# An antibody Fv against a Streptomyces ECF sigma factor

The starting design is an antibody Fv that sits across the helices and adjoining loops of its target, a Streptomyces RNA polymerase sigma-70 factor of the ECF subfamily (possibly just one domain of it). All structures and binding effects described here are computed predictions, not measurements.

Target: MHARIRAGDPDAFRELFRDHAQLVYRHAVRTTGDWSAAEDVVSLTFLEAWRLRGKLRDEGASPRPWLMGIAVDDLVREPIR

Starting design: VH: QVQLVQSGAEVKKPGASVKVSCKASGYTFTDYNMSWVRQAPGQGLEWMGVISYDGNTVYAQKLQGRVTMTTDTSTSTAYMELRSLRSDDTAVYYCARLELGILDVWGQGTTVTVSS VL: DIQMTQSPSSLSASVGDRVTITCRASEDIDRALSWYQQKPGKAPKLLIYAASYLETGVPSRFSGSGSGTDFTLTISSLQPEDFATYYCQQFDQLLTFGQGTKLEIK

Computed backbone of the complex, before any changes:
Amino acid sequence: MHARIRAGDPDAFRELFRDHAQLVYRHAVRTTGDWSAAEDVVSLTFLEAWRLRGKLRDEGASPRPWLMGIAVDDLVREPIR
Amino acid sequence: QVQLVQSGAEVKKPGASVKVSCKASGYTFTDYNMSWVRQAPGQGLEWMGVISYDGNTVYAQKLQGRVTMTTDTSTSTAYMELRSLRSDDTAVYYCARLELGILDVWGQGTTVTVSS
Amino acid sequence: DIQMTQSPSSLSASVGDRVTITCRASEDIDRALSWYQQKPGKAPKLLIYAASYLETGVPSRFSGSGSGTDFTLTISSLQPEDFATYYCQQFDQLLTFGQGTKLEIK
């Protein structure tokens, strides 16, 4: 999974989104209290995952820690509307 | 080399405010968010919140309404202000660079003492 | 909020001992957990990220394991410089620290 993400494999990113988008959304809603802001955080998180794919370290079984680290950073990068 | 240098120790009375500074060097300030963490004497670490270089914030729920974090990109400096100080706000206050959920570089700490 | 509970809160050990410290999350955090070392009067220092990956410059006697809710930091042969307080920190939802584990020389 990690090597596919680093290589920019579109199927790996579809799997990453499928498996984690709801988790990112739930955490963003819990933090922001705003559904629209949470949707923006989800979108930014997966855009940043694409941009940062070359910095993904080789982490065994799950990309979730890396992705959730991006999500934490993204909570403050987009202003709440 | 990456370094975070904080302002000096402060002694305050209950009800006052304190503002701690954290000057970054050795990296591009606008590439990273900054987190603040405090530690009361003999106690553990408590996450206070995070600020982006352009001023967006998320605060720990316990501190919402009492804390304000700001940045000055022209000086590569982050600030944390805590208002309405109480004796249980006595702590060492750290800034720490946030990289993907991880606090990889820490300032030296700023002791804030709140006493009557 | 995700709560992080460390065990034990303190322990005494001798140089050369194998030491194990545990951290428990109140909900599943996958491997989104870091370990920090803090010596008296000093800022914390990152040891391990994503449950098991050593930060650059950290001695190989340190290791981390776990996934989900239960995590372990192990020091395989304790050295004099390892006497410190150790903190786990989750980053699956914002950031939360454990209460710390103080490791003292016997």

H: and L: mark the binder's heavy and light chains, and target residues have no prefix. Numbering is sequential along each chain.

The heavy chain gathers around Val76 and reaches Gly69, Ile70 and Asp73 through CDR-H3. The light chain covers Pro65, forms salt bridges with Arg30 and Arg64, and touches the loop at Arg57 and Asp58. Each round mutates the working design, the best so far, and is compared with it.

## The rim and CDR-L3

Round 1. What does H:Asn56Val + L:Glu27Gln do?

Prediction: The variant is expected to be a much weaker binder. H:Asn56 in CDR-H2 hydrogen-bonds to the Val76 backbone, and L:Glu27 in CDR-L1 pairs with Arg30. Valine has no polar side chain and glutamine no charge, so either loss could matter, but no reliable complex emerges to examine.

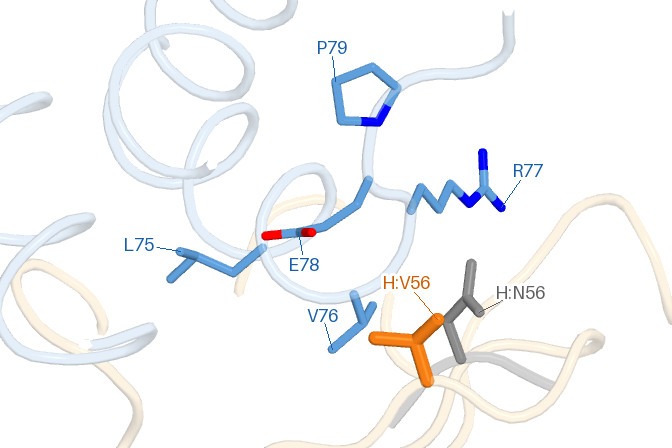
H:Asn56Val beside Val76 and Pro79, with the old side chain gray, the new one orange and target residues blue. In every panel, a dashed line is a polar contact in that particular model; only those that persist from model to model count as bonds in the text.

Round 2. How does H:Val50Tyr + L:Leu94Tyr fare?

Prediction: It is a far poorer predicted binder, again without a trustworthy placement. H:Val50 in CDR-H2 originally rests on Val76, and L:Leu94 in CDR-L3 on Thr31. Two aromatic rings may be too bulky here.

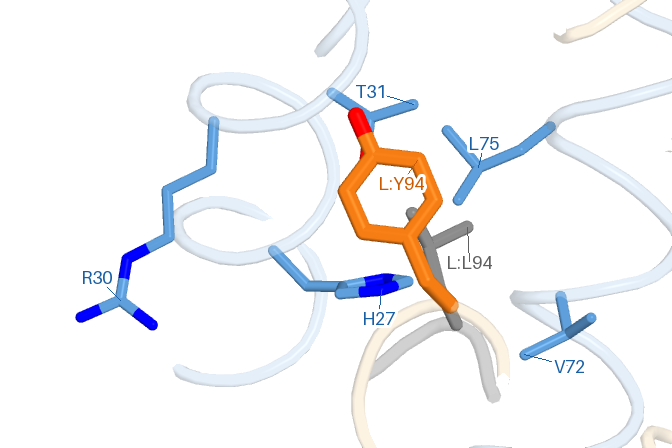
L:Leu94Tyr near Arg30, Thr31 and Leu75.

Round 3. What follows from L:Leu95Ile?

Prediction: Expected binding is about the same, and the working design stays. This CDR-L3 leucine only grazes Val72, and isoleucine makes no lasting contact, so little seems to depend on the swap.

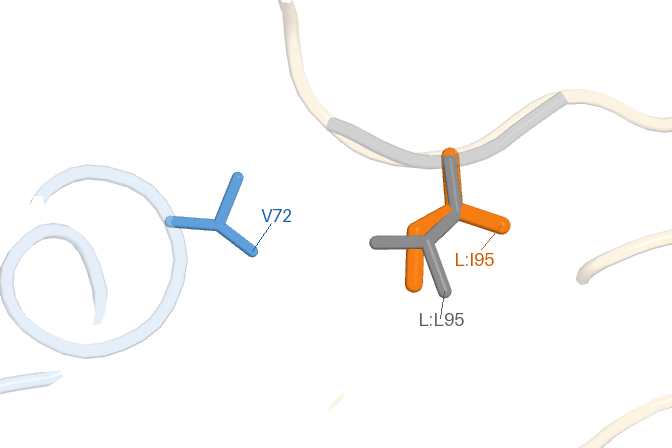
L:Leu95Ile near Val72.

## CDR-H2 and the light chain around Pro65

Round 4. What about H:Asn56Tyr + L:Ala50Val?

Prediction: The variant is a comparable predicted binder and is not kept. Tyrosine gives up the bond to the Val76 backbone, but lies along Val76, Arg77 and Glu78 and hydrogen-bonds to Glu78. L:Val50 in CDR-L2 presses on Pro65, which alanine hardly reached. Gains and losses may cancel.

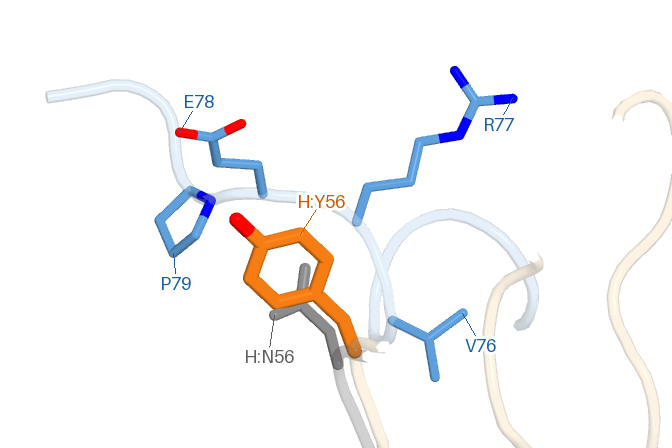
H:Asn56Tyr alongside Val76, Arg77 and Glu78.

Round 5. Where does L:Arg31Glu + L:Tyr53Asn lead?

Prediction: This is a better predicted binder, and it becomes the working design. In CDR-L2, L:Asn53 keeps tyrosine's contact with Asp58 and adds a hydrogen bond to the Glu59 backbone. In CDR-L1, L:Glu31 settles against Pro65, which arginine only brushed. A small amide plausibly suits the loop's exposed backbone, and a negative charge may suit nearby Arg64, but the two effects cannot be separated.

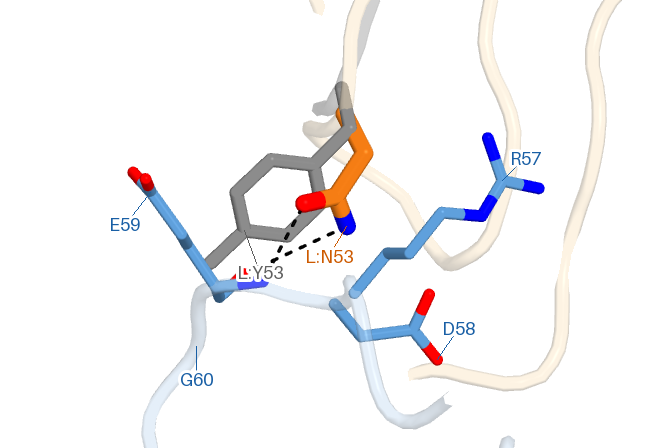
L:Tyr53Asn beside Asp58 and Glu59.

Round 6. What happens with L:Ala32Ile + L:Phe91Tyr?

Prediction: A much weaker binder is expected. Both original residues lie against Pro65. Isoleucine in CDR-L1 extends to Met68, while tyrosine in CDR-L3 moves to Gly69. Despite a new salt bridge from L:Asp30 to Arg64, hydrogen bonds to Arg64, Ser62 and Glu59 disappear, suggesting that extra bulk unseats the neighbouring loops.

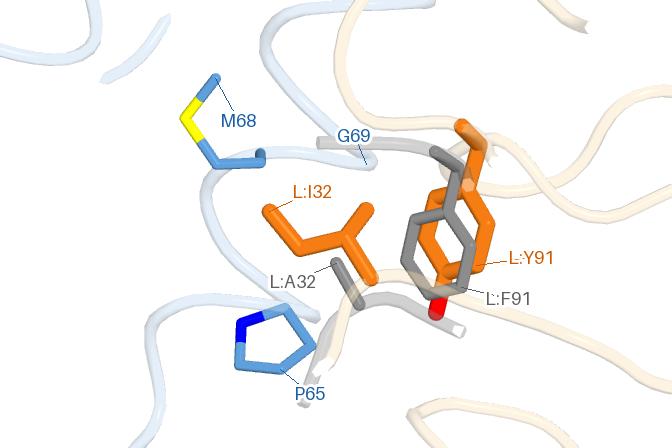
L:Ala32Ile + L:Phe91Tyr around Pro65, Met68 and Gly69.

Round 7. How does L:Asp30Asn + L:Asn53Gln compare?

Prediction: The result is a poorer predicted binder. Glutamine preserves the contacts with Asp58 and Glu59. L:Asn30 in CDR-L1 still touches Arg64, but lacks aspartate's charge and its hydrogen bond to Ser62, making it the likelier cause. L:Gln93 also shifts from Arg30 to Thr31.

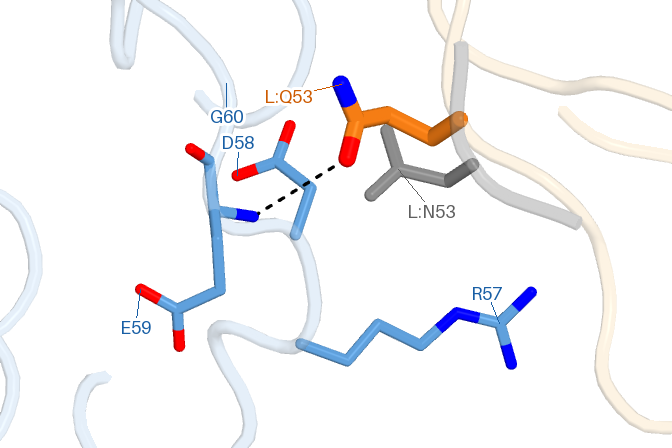
L:Asn53Gln beside Asp58 and Glu59.

## The heavy chain at Asp73

Round 8. What is the effect of H:Leu98Arg + H:Leu100Tyr in CDR-H3?

Prediction: The design is expected to be a far weaker binder. Arginine forms a salt bridge with Asp73, which leucine scarcely touched. Tyrosine stays on Gly69 and Ile70 and reaches Leu52, but the backbone hydrogen bond from H:100 to Asp73 is lost, as are CDR-L3 contacts with Arg30 and Thr31. The larger pair may disturb the overall fit.

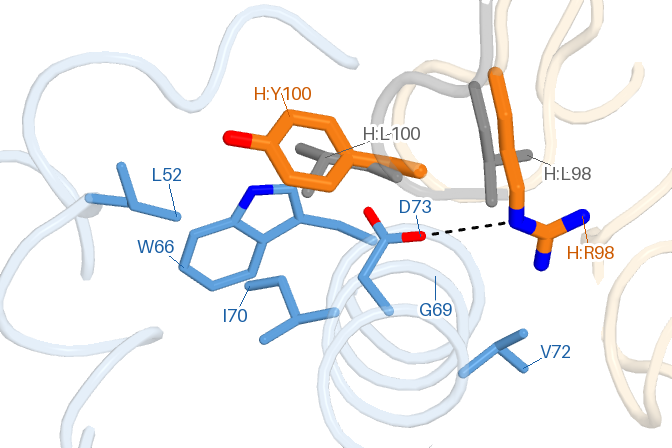
H:Leu98Arg + H:Leu100Tyr near Leu52, Gly69, Ile70 and Asp73.

Round 9. What does H:Asn33His do in CDR-H1?

Prediction: It makes a poorer predicted binder. In the working design, asparagine only skims Asp73, Val76 and Arg77. Histidine rests on Asp73 and Val76 and hydrogen-bonds to the Asp73 backbone. These added contacts do not explain the decline.

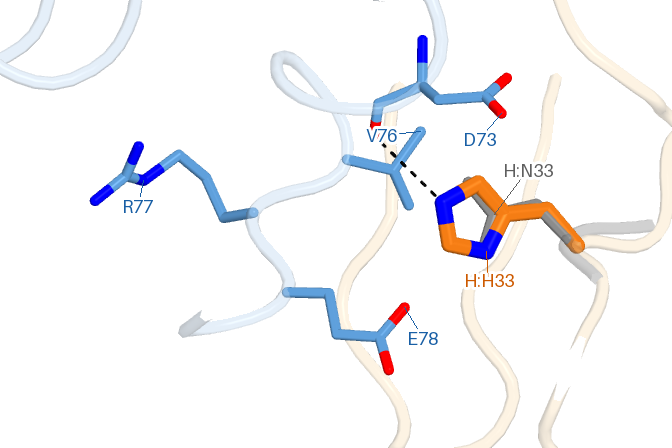
H:Asn33His near Asp73 and Val76.

Round 10. And H:Leu100Pro + L:Asp28Ser?

Prediction: This is a much poorer predicted binder, with no dependable bound structure. Both original residues make hydrogen bonds through their backbones, H:Leu100 to Asp73 and L:Asp28 in CDR-L1 to Arg64. Proline lacks a backbone NH and restricts loop shape, while serine removes a charge near Arg64. Either could contribute.

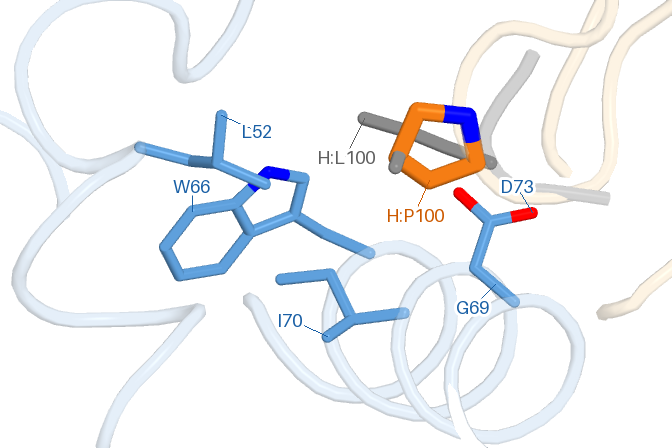
H:Leu100Pro near Gly69, Ile70 and Asp73.

## CDR-L3, CDR-H3 and the Glu59 loop

Round 11. What comes of L:Gln93Leu?

Prediction: The variant is expected to be a stronger binder and is carried forward. Leucine in CDR-L3 gives up glutamine's hydrogen bond to Arg30 but still lies against His27 and Arg30, and L:Asp28 gains a salt bridge with Arg64. A histidine ring and an arginine's hydrocarbon stem offer nonpolar surface, and covering it may be worth more than an exposed hydrogen bond.

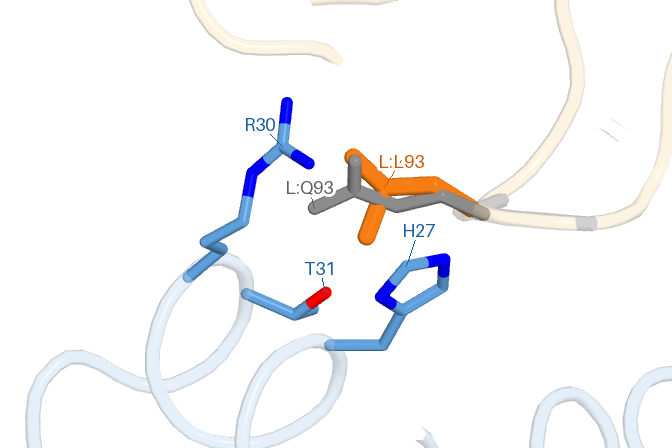
L:Gln93Leu against His27 and Arg30.

Round 12. How does H:Thr57Ser + H:Leu100His turn out?

Prediction: A better predicted binder results, and both mutations join the working design. Histidine retains leucine's contacts with Gly69 and Ile70 and the backbone bond to Asp73, and adds a side-chain hydrogen bond to Asp73. H:57 in CDR-H2 hardly meets Val76 before or after, so histidine is the likelier contributor, though it is not tested alone.

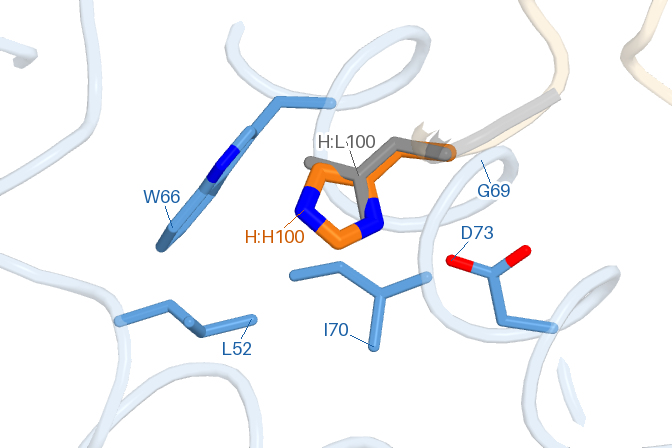
H:Leu100His beside Gly69, Ile70 and Asp73.

Round 13. What does H:Gly101Val + L:Asn53Phe bring?

Prediction: The pair gives a poorer predicted binder. Phenylalanine lies on Glu59 and Gly60 but cannot make asparagine's hydrogen bond. Valine in CDR-H3 contacts Gly69 and Val72 where glycine made little contact, while H:His100 leaves Ile70 and H:Glu99 loses a salt bridge with Arg57. The missing bond, a displaced CDR-H3 or both may be responsible.

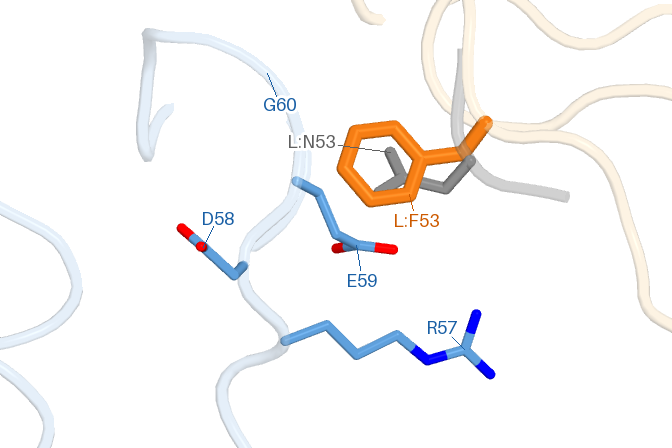
L:Asn53Phe beside Glu59 and Gly60.

## Around Thr31 and Arg30

Round 14. What changes with H:Val58Lys in CDR-H2?

Prediction: Expected binding is essentially unchanged, so valine stays. Lysine trades contact with Leu75 and Val76 for contact with Thr31 and a hydrogen bond to its backbone. Elsewhere, L:Tyr49 and L:Glu55 lose their hold on Arg57. The position appears to tolerate either chemistry.

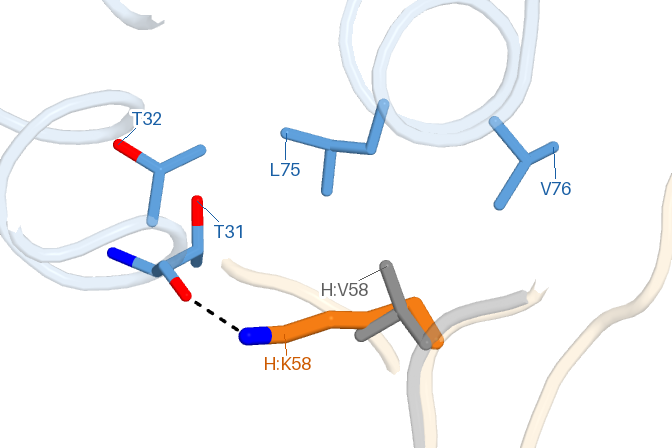
H:Val58Lys near Thr31, Leu75 and Val76.

Round 15. How does H:Val50Ile + L:Leu94Tyr perform?

Prediction: The variant is expected to be a weaker binder. Tyrosine keeps leucine's contact with Thr31, bonds to its backbone and reaches Leu75. Isoleucine presses on Val76, which valine by now only grazes. However, H:Ser52 loses its hydrogen bond to Val76 and H:Asn56 its packing there. As in round 2, enlarging both residues may crowd this patch.

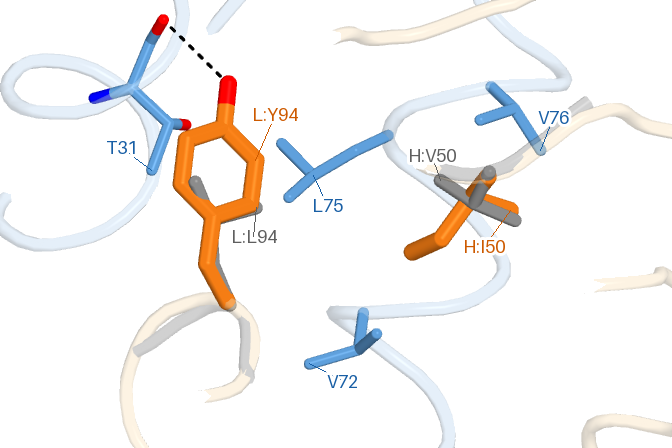
H:Val50Ile + L:Leu94Tyr near Thr31, Leu75 and Val76.

Round 16. What results from L:Glu27Asp + L:Ala32Tyr?

Prediction: It is a far poorer predicted binder. The shorter aspartate loses the salt bridge with Arg30, and tyrosine spreads from Pro65 to Met68. The Fv shifts, gaining a salt bridge from H:Asp31 to Arg51 but losing hydrogen bonds to Val76 and Arg64. Bulk at L:32, as in round 6, may act as a wedge.

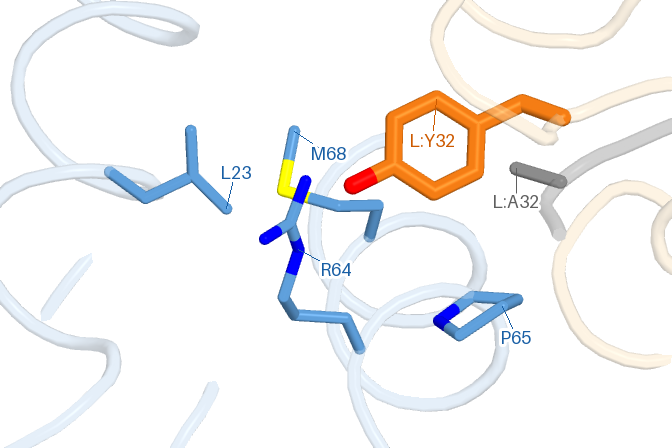
L:Ala32Tyr near Pro65 and Met68.

## What the target favors

The best design, from round 12, carries H:Thr57Ser + H:Leu100His + L:Arg31Glu + L:Tyr53Asn + L:Gln93Leu. It is expected to be a much stronger binder than the start, and its interface is modelled with confidence.

Final design: VH: QVQLVQSGAEVKKPGASVKVSCKASGYTFTDYNMSWVRQAPGQGLEWMGVISYDGNSVYAQKLQGRVTMTTDTSTSTAYMELRSLRSDDTAVYYCARLEHGILDVWGQGTTVTVSS VL: DIQMTQSPSSLSASVGDRVTITCRASEDIDEALSWYQQKPGKAPKLLIYAASNLETGVPSRFSGSGSGTDFTLTISSLQPEDFATYYCQQFDLLLTFGQGTKLEIK

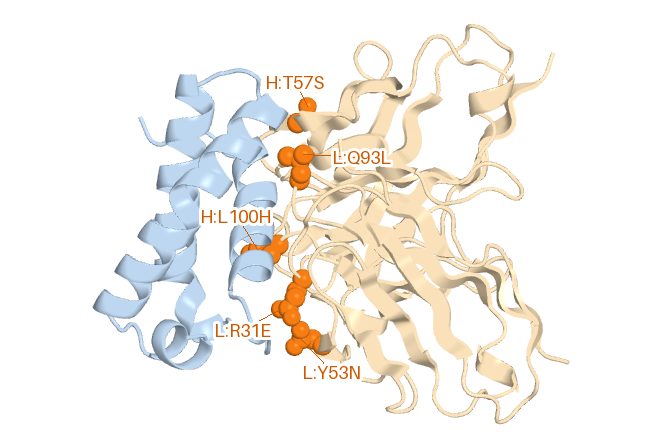
The final complex, with the target pale blue, the binder pale orange and side chains that differ from the start as orange spheres.

The predictions favor acidic residues facing the target's arginines: L:Glu27 at Arg30, L:Asp30 and L:Asp92 at Arg64, and H:Glu99 and L:Glu55 at Arg57. They favor polar side chains along exposed backbone, with L:Asn53 at Glu59, L:Glu31 at Ala61, H:Asn33 at Asp73, and H:Ser52 and H:Asn56 at Val76. Histidine at H:100 both covers Gly69 and Ile70 and bonds to Asp73. Nonpolar contact comes from L:Leu93 on His27 and Arg30, L:Leu94 on Thr31, and L:Ala32 and L:Phe91 on Pro65. H:Asp54 remains near the like-charged Glu78, an untested possible liability.

The predictions disfavor histidine at H:33. On the evidence of paired mutations only, they also disfavor bulk at L:32, enlarging H:50 and L:94 together, tyrosine or proline at H:100, and shortening or neutralizing the CDR-L1 acids. Above all, they argue against new contacts that come at the cost of the existing hydrogen-bond network.